# Changes to a minibinder against aminopyrimidine aminohydrolase

The target was aminopyrimidine aminohydrolase from Pseudomonadota.

Target sequence: MNSNENSLFGRLRTTAGENWTDFSCHPFVRGLGDGTLPKSCFRYYLVQDYLFLFQFARAYALAAYKAENLDELRHATTTISNIVDVEMALHIKYCARWGITKDAISTQQEDLATTAYTRFVLDCGHRGDLLDLATALTPCVAGYAEIGHTLACDSATLHEGNPYLSWIEMYASDEYQKVSGDSLAQLERLAQQRGGEARFETLSELFNQATRLETAFWDMGWNQQSL

Starting binder sequence: MFFFFFRILRSLLADAEAARNDDDDDDDDGGGGGSAAMWEFYKLFRALIDDDDDDDAESYEEFARIVRRFYEENRDDLNSSQKNFILFFIR

Co-folded model of the target and the binder:
Amino acid sequence: MNSNENSLFGRLRTTAGENWTDFSCHPFVRGLGDGTLPKSCFRYYLVQDYLFLFQFARAYALAAYKAENLDELRHATTTISNIVDVEMALHIKYCARWGITKDAISTQQEDLATTAYTRFVLDCGHRGDLLDLATALTPCVAGYAEIGHTLACDSATLHEGNPYLSWIEMYASDEYQKVSGDSLAQLERLAQQRGGEARFETLSELFNQATRLETAFWDMGWNQQSL
Amino acid sequence: MFFFFFRILRSLLADAEAARNDDDDDDDDGGGGGSAAMWEFYKLFRALIDDDDDDDAESYEEFARIVRRFYEENRDDLNSSQKNFILFFIR
């Protein structure tokens, strides 16, 4: 995890304040760590995360359109290809591990939280430039890296017998931390190239809204608890 | 969000390939770094996820059985990161 407090991400995270804590320390997240999250909540989250992937690929199509050099373009097109050719199929296989059939996924409607989040990100990409879009995408990428790392290091985390341990280990992995770090380095380069200092207040608004939508996405899953 | 999962796999393959290229042909026993095994896993994994015929619980059980067998047959040739990645699917 990039912890440079002076970077654009560091400043955005600090300025988000309690919005970031509500997201990163949500009861859903605590339940992943201590193993108490009801499986029905996790399963619903997984189905909605699959539906999110389709829209996320479209967000990276906007990133490709807004790219101003080959490195930015290659990053975007590689990400689209990874999502549509591999990640969506892999996600179906992972859902099956949790007893979720392909038929159940294909009949599931987008939750309003999923729609709100994905359409906000797409709107940022439509209305703004690549820095705006990258800012809106950052809570997702960096937030999961922080959550995974924090849970892996937390002594309260249940290891033996935790059904969510593999989720935690994946996001805490050196490999995912590198993915997050590379994305934050790109955000920092975009900030330097596209006037990020002068734009900080508007970028902070985008970051905060995306962070609140992440919390709503956790709420969506968390609220599936039943008698 | 699992949409970065394939990037992790590609990173593990790139690291395995780099480690092989850096070694000075000290090869009395092949890949202590697990590069050959990880590449074989990638090929197996691609074949398994590209199969669209039966994406249900039975399909997952077959997928998990194949991955578990690969892990058991190759675990001495895999490093910790490679093991963690593969075990994610069969826990």

All structures and binding outcomes here were computed, not measured.

## F2Y, F5Y and D55Y

The first design combined F2Y, F5Y and D55Y and was predicted to bind worse than the starting binder, the initial reference. Binder Phe2 had rested against target Leu46, His91, Tyr94 and Trp167, and Phe5 against Leu90 and Met170. Binder Asp55 had formed salt bridges with target Lys93 and Lys102. The new complex could not be modelled reliably, so buried hydroxyls and the lost charge were only possible causes.

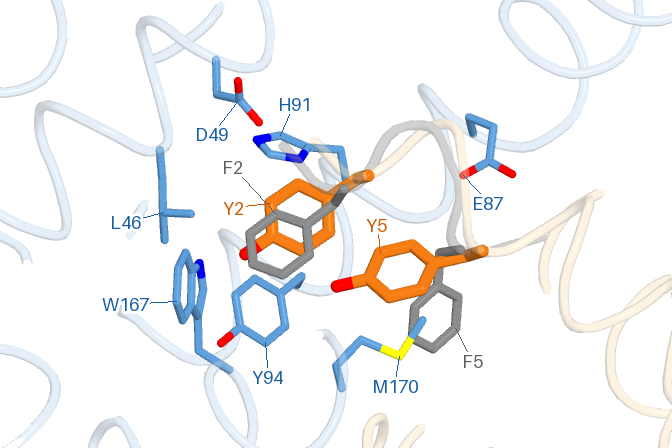
F2Y and F5Y near target His91, Tyr94 and Met170, with old side chains gray, new ones orange and target residues blue. Only one of the repeated predictions is pictured each time, with dashes for its possible hydrogen bonds; the discussion ignores those that don't recur across predictions.

## F5V and F85R

With F5V and F85R, predicted affinity fell. Both binder phenylalanines had touched target Met170. Shrinking one and giving the other a charge may have disrupted this hydrophobic cluster, though no dependable binding arrangement emerged to confirm it.

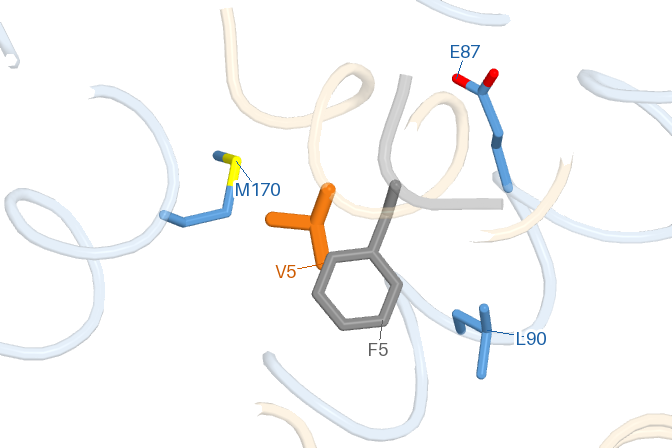
F5V beside target Glu87, Leu90 and Met170.

## F6L and S81M

The pair F6L and S81M ranked worse than the reference. Binder Phe6 had covered target Asn82, Val86 and Glu87, while Ser81 had hydrogen-bonded to target Glu175. Leucine offers less surface, and methionine lacks serine's hydroxyl, but the binder's placement was too uncertain to implicate either.

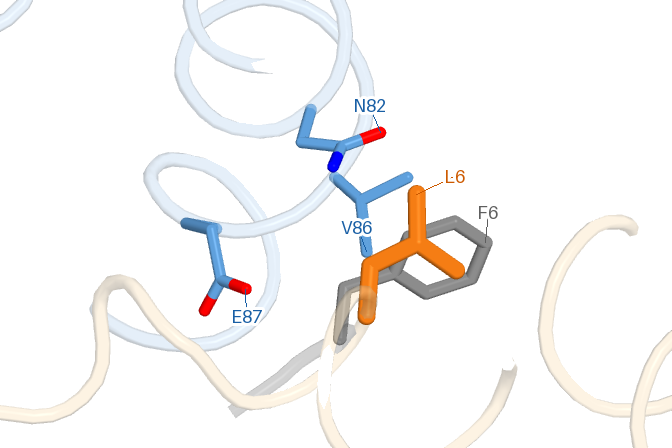
F6L beside target Asn82, Val86 and Glu87.

## N84I

On its own, N84I came out ahead in the prediction. Asn84, in the binder's fourth helix, had made no consistent target contact, whereas isoleucine leaned on target Glu169. The carbon stem of a glutamate can support such nonpolar packing. Binder Arg7 also gained a salt bridge to target Asp182, though some contacts elsewhere disappeared, so the benefit may not have been purely local. This design became the reference.

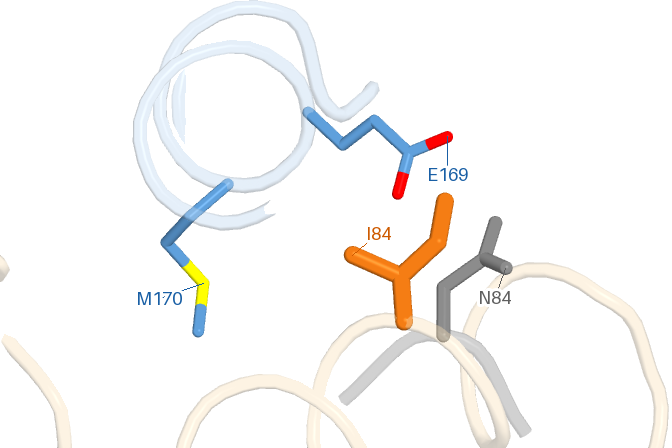
N84I beside target Glu169 and Met170.

## F6Y and L48M

Together, F6Y and L48M were expected to help. Tyr6, in the binder's first helix, kept phenylalanine's contacts with target Asn82 and Val86 and its backbone hydrogen bond to Glu87. Met48, in the second helix, grazed target Lys93, where leucine had had no lasting contact. These small differences explained little, although binder Phe2, Phe3 and Phe45 gained packing. Both changes were carried forward.

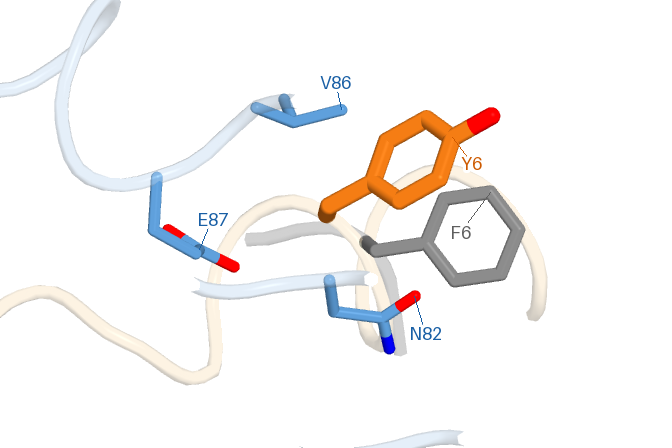
F6Y beside target Asn82, Val86 and Glu87.

## I84K and L87H

Predicted affinity fell sharply with I84K and L87H. Binder Lys84 lost isoleucine's contact with target Glu169 and formed no stable salt bridge, despite their opposite charges. Binder His87 lost leucine's faint contact with target Ser166, and the bridge from binder Arg7 to target Asp182 also vanished. This face of the fourth helix seemed to prefer nonpolar side chains, and neither change was kept.

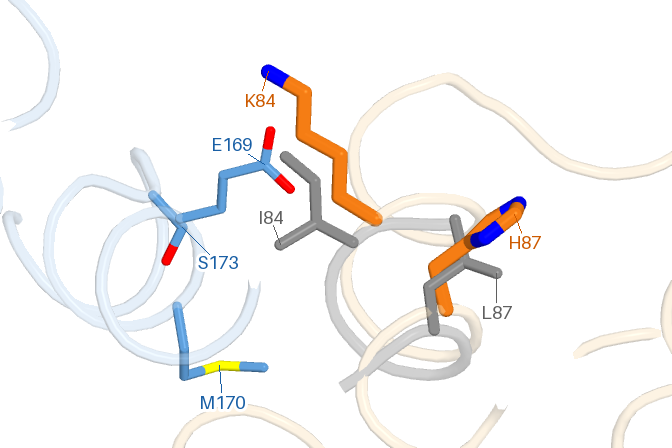
I84K and L87H near target Glu169, Met170 and Ser173.

## F3I

The single change F3I was predicted to bind better. In the binder's N-terminal loop, isoleucine retained phenylalanine's packing against target Leu53, Phe56 and Ile83 and gave up only Glu87. A compact hydrophobic side chain may have fitted these nonpolar neighbours more comfortably than a ring that also reached an acid. Ile3 joined the reference.

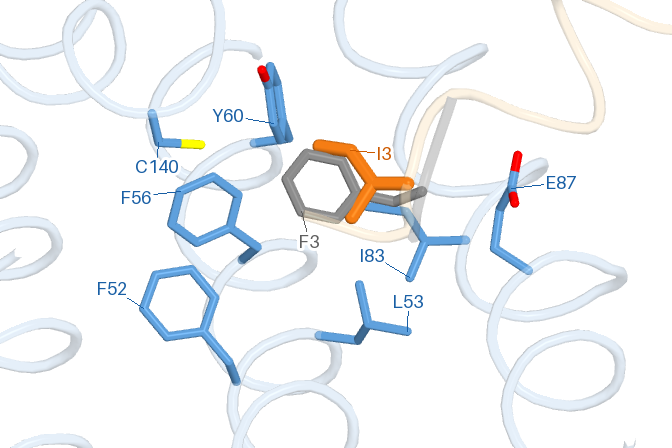
F3I among target Leu53, Phe56, Ile83 and Glu87.

## M1P and M48F

A design carrying M1P and M48F ranked better. Binder Pro1 kept contact with target Cys140 and Tyr144 and a backbone hydrogen bond to Tyr171, but lost methionine's packing on Phe52 and the backbone bonds to Tyr45 and Tyr144. Binder Phe48 turned a glancing contact with target Lys93 into packing and a backbone hydrogen bond, and binder Asp51 also bonded to that lysine. The gains around Lys93 may have outweighed the losses, or proline may have stiffened the terminus. Both entered the reference.

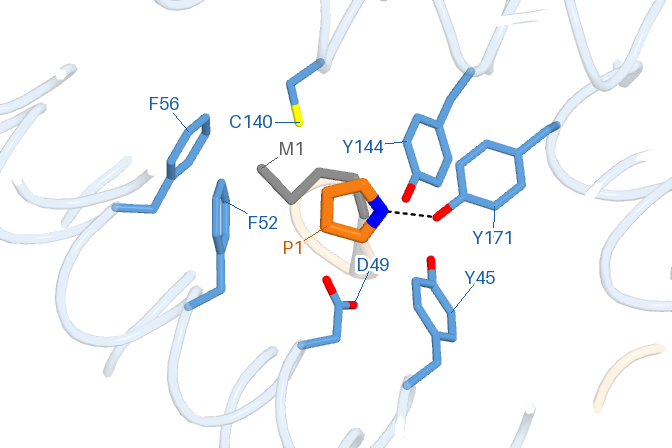
M1P among target Tyr45, Phe52, Cys140, Tyr144 and Tyr171.

## F4K and F48I

Combining F4K and F48I put the design far behind in the prediction. Binder Phe4 had nestled against target Val141, Tyr176 and Val179, nonpolar surroundings that would poorly accommodate a lysine's charge. Isoleucine also removed the binder ring that had lain against target Lys93. No trustworthy complex was obtained, and either change could have been responsible.

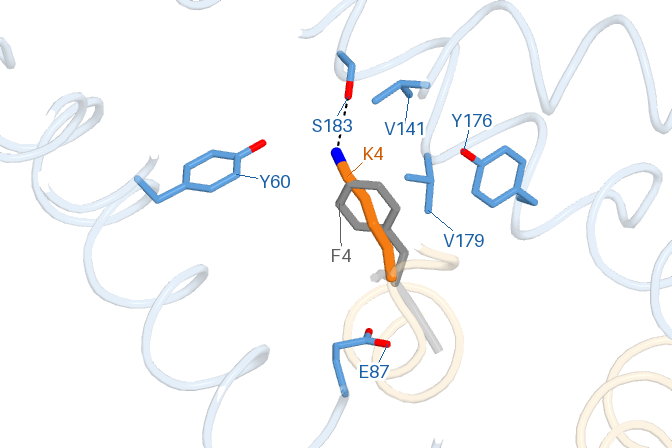
F4K near target Val141, Tyr176 and Val179.

## R7Q

R7Q left predicted affinity about the same. Binder Arg7 had touched target Val179 and formed a salt bridge with Asp182, whereas glutamine only brushed Asn82, Glu87 and Val179. The bridge apparently contributed little overall, perhaps because charges give up favorable hydration when they pair. The reference kept arginine.

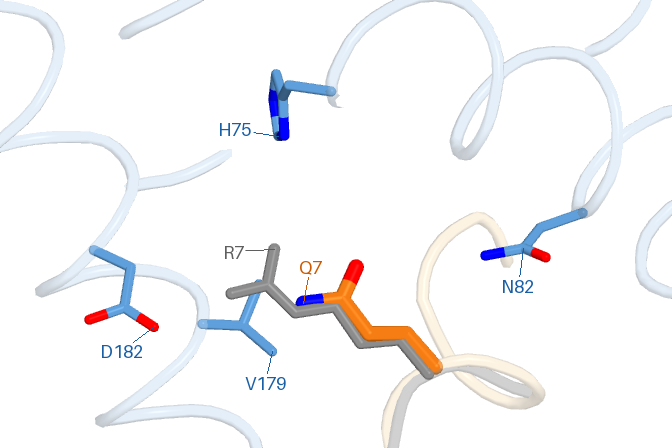
R7Q near target Asn82, Val179 and Asp182.

## D56P

The design with D56P ranked level with the reference. In the binder's acidic loop, Asp56 had only skimmed target Ala96, while proline settled against Ile92, Lys93 and Lys102. Binder Ser59 gained a hydrogen bond to that same Lys93, but Ile49, Asp54 and Asp55 each lost an interaction. The gains and losses may have cancelled, and proline was not adopted.

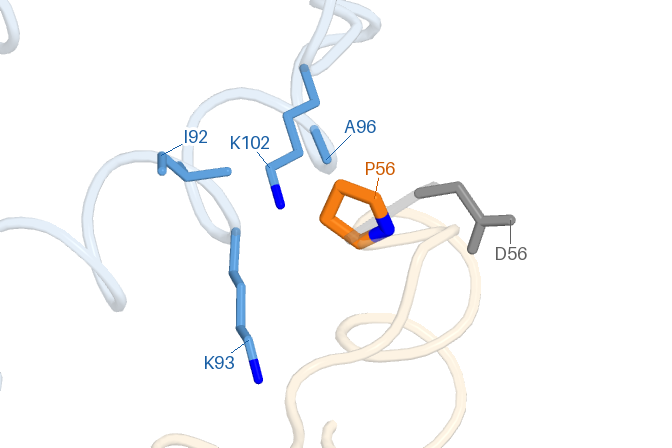
D56P near target Ile92, Lys93, Ala96 and Lys102.

## F48L and F89T

F48L with F89T was predicted to bind much worse. Binder Phe48 had packed against target Lys93, and Phe89 against Leu90. Smaller side chains, one of them polar, plausibly left gaps along this target helix or within the binder. The model could not place the binder with confidence, so the cause remained open.

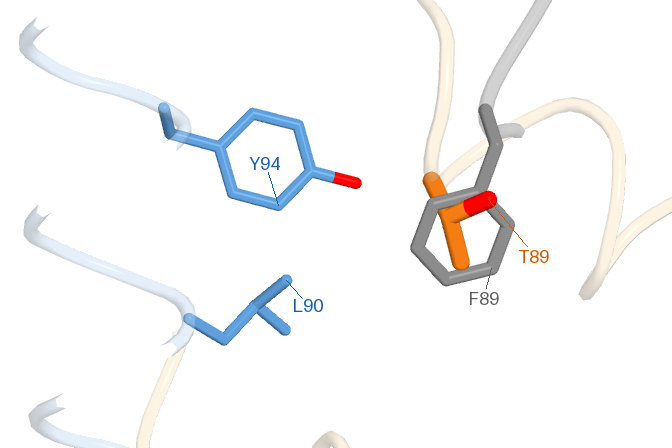
F89T beside target Leu90 and Tyr94.

## F2M, I8M and S81G

Predicted affinity rose with F2M, I8M and S81G. Binder Met2 kept phenylalanine's contacts with target His91 and Tyr94, added Leu90, and made backbone hydrogen bonds to Asp49 and Tyr171. Binder Met8 reached target Met170 as well as isoleucine's partners, Glu175 and Tyr176. Gly81 gave up the binder's serine hydrogen bond to target Glu175. Flexible methionines may have filled the available space better, but no change was tested alone. All three passed into the reference.

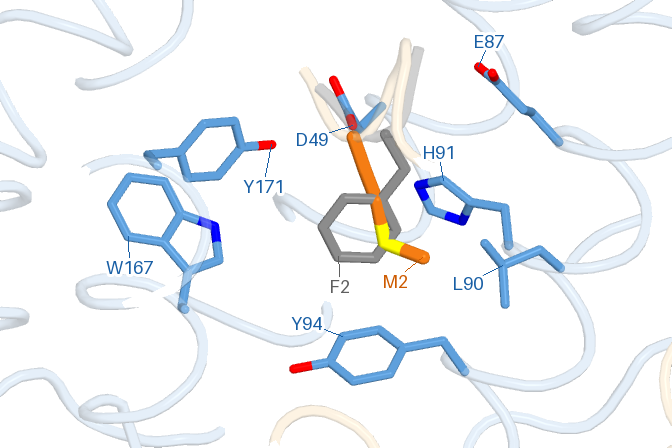
F2M among target Asp49, Leu90, His91, Tyr94 and Tyr171.

## I3Q and F5I

The changes I3Q and F5I were expected to hurt considerably. Binder Gln3 still touched target Leu53 and Phe56, but brought a polar amide to those hydrophobic partners. Binder Ile5 kept target Met170 while losing the ring's contacts with Leu90 and Tyr171. Both the polarity and the shorter reach could have been costly.

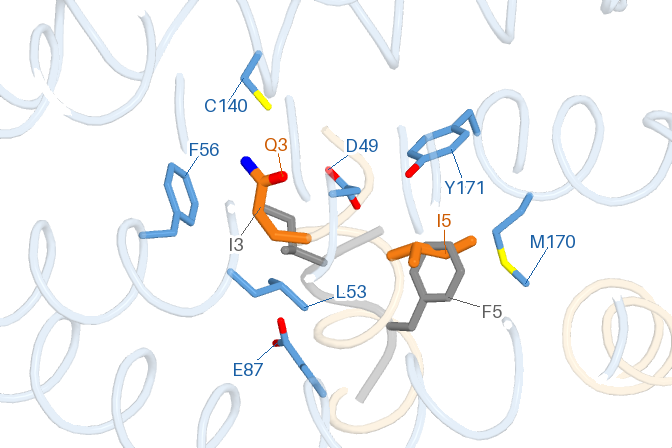
I3Q and F5I near target Leu53, Phe56, Met170 and Tyr171.

## F5H

Alone, F5H ranked far worse. Binder His5 lost phenylalanine's packing against target Leu90, Met170 and Tyr171, instead touching Val179 and making a backbone hydrogen bond to Glu87. The neighbouring binder Phe4 shifted from target Val141 and Val179 toward Met170. Position 5 therefore seemed to need a large, wholly nonpolar ring, which also fitted the earlier mixed designs containing tyrosine, valine or isoleucine there.

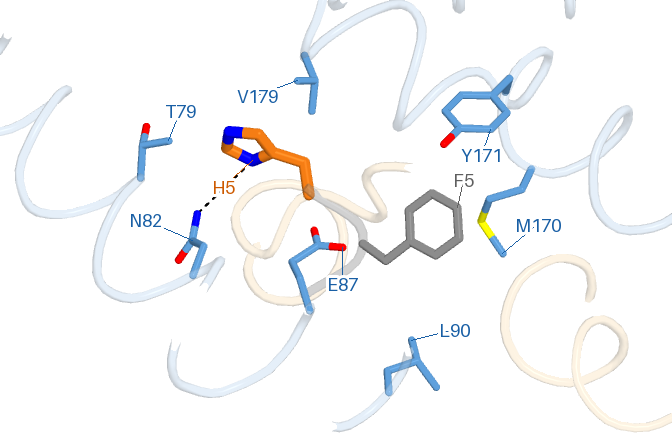
F5H near target Glu87, Leu90, Met170, Tyr171 and Val179.

## S35G and F48M

With S35G and F48M, the design came out behind in the prediction. Binder position 35 made no regular target contact as either residue. Binder Met48 only grazed target Lys93, losing phenylalanine's packing and backbone hydrogen bond, and other contacts rearranged. This suggested that the ring mattered, although glycine might also have loosened the binder's second helix.

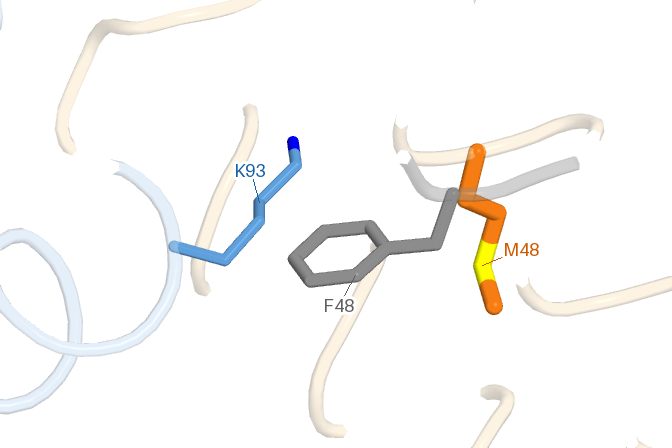
F48M beside target Lys93.

## The final design

The best design was the one produced by F2M, I8M and S81G. Relative to the start, it carried M1P, F2M, F3I, F6Y, I8M, L48F, S81G and N84I. It was predicted to bind far better, with a confidently modelled interface.

Final binder sequence: PMIFFYRMLRSLLADAEAARNDDDDDDDDGGGGGSAAMWEFYKLFRAFIDDDDDDDAESYEEFARIVRRFYEENRDDLNSGQKIFILFFIR

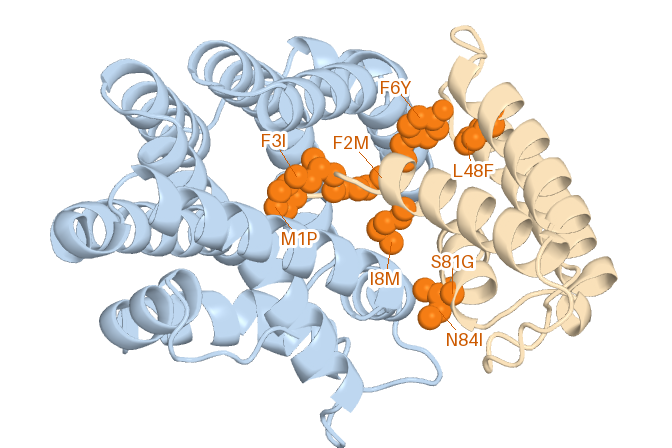
The final complex, with the target pale blue, the binder pale orange and side chains that differ from the start as orange spheres.

## What this target wants from a binder

The predictions favored a largely hydrophobic N-terminal segment, with backbone hydrogen bonds to target Asp49, Glu87 and Tyr171. The clearest preferences, each tested alone, were binder Phe5 against target Leu90, Met170 and Tyr171, compact Ile3 against Leu53 and Phe56, and nonpolar Ile84 against Glu169.

Grouped changes gave more tentative support to binder Pro1, flexible methionines at 2 and 8, aromatic rings at 4 and 6, and Phe48 against target Lys93. Binder Phe85 and Phe89 covered target Met170 and Leu90, while Asp55 paired with Lys93 and Lys102.

The predictions argued against smaller or more polar residues at binder position 5 and, less certainly, against polar or charged side chains at 3, 4, 84, 85, 87 and 89. Neither the salt bridge at position 7 nor extra packing at 56 made much predicted difference, so well-matched nonpolar surfaces appeared to matter more than simply adding contacts.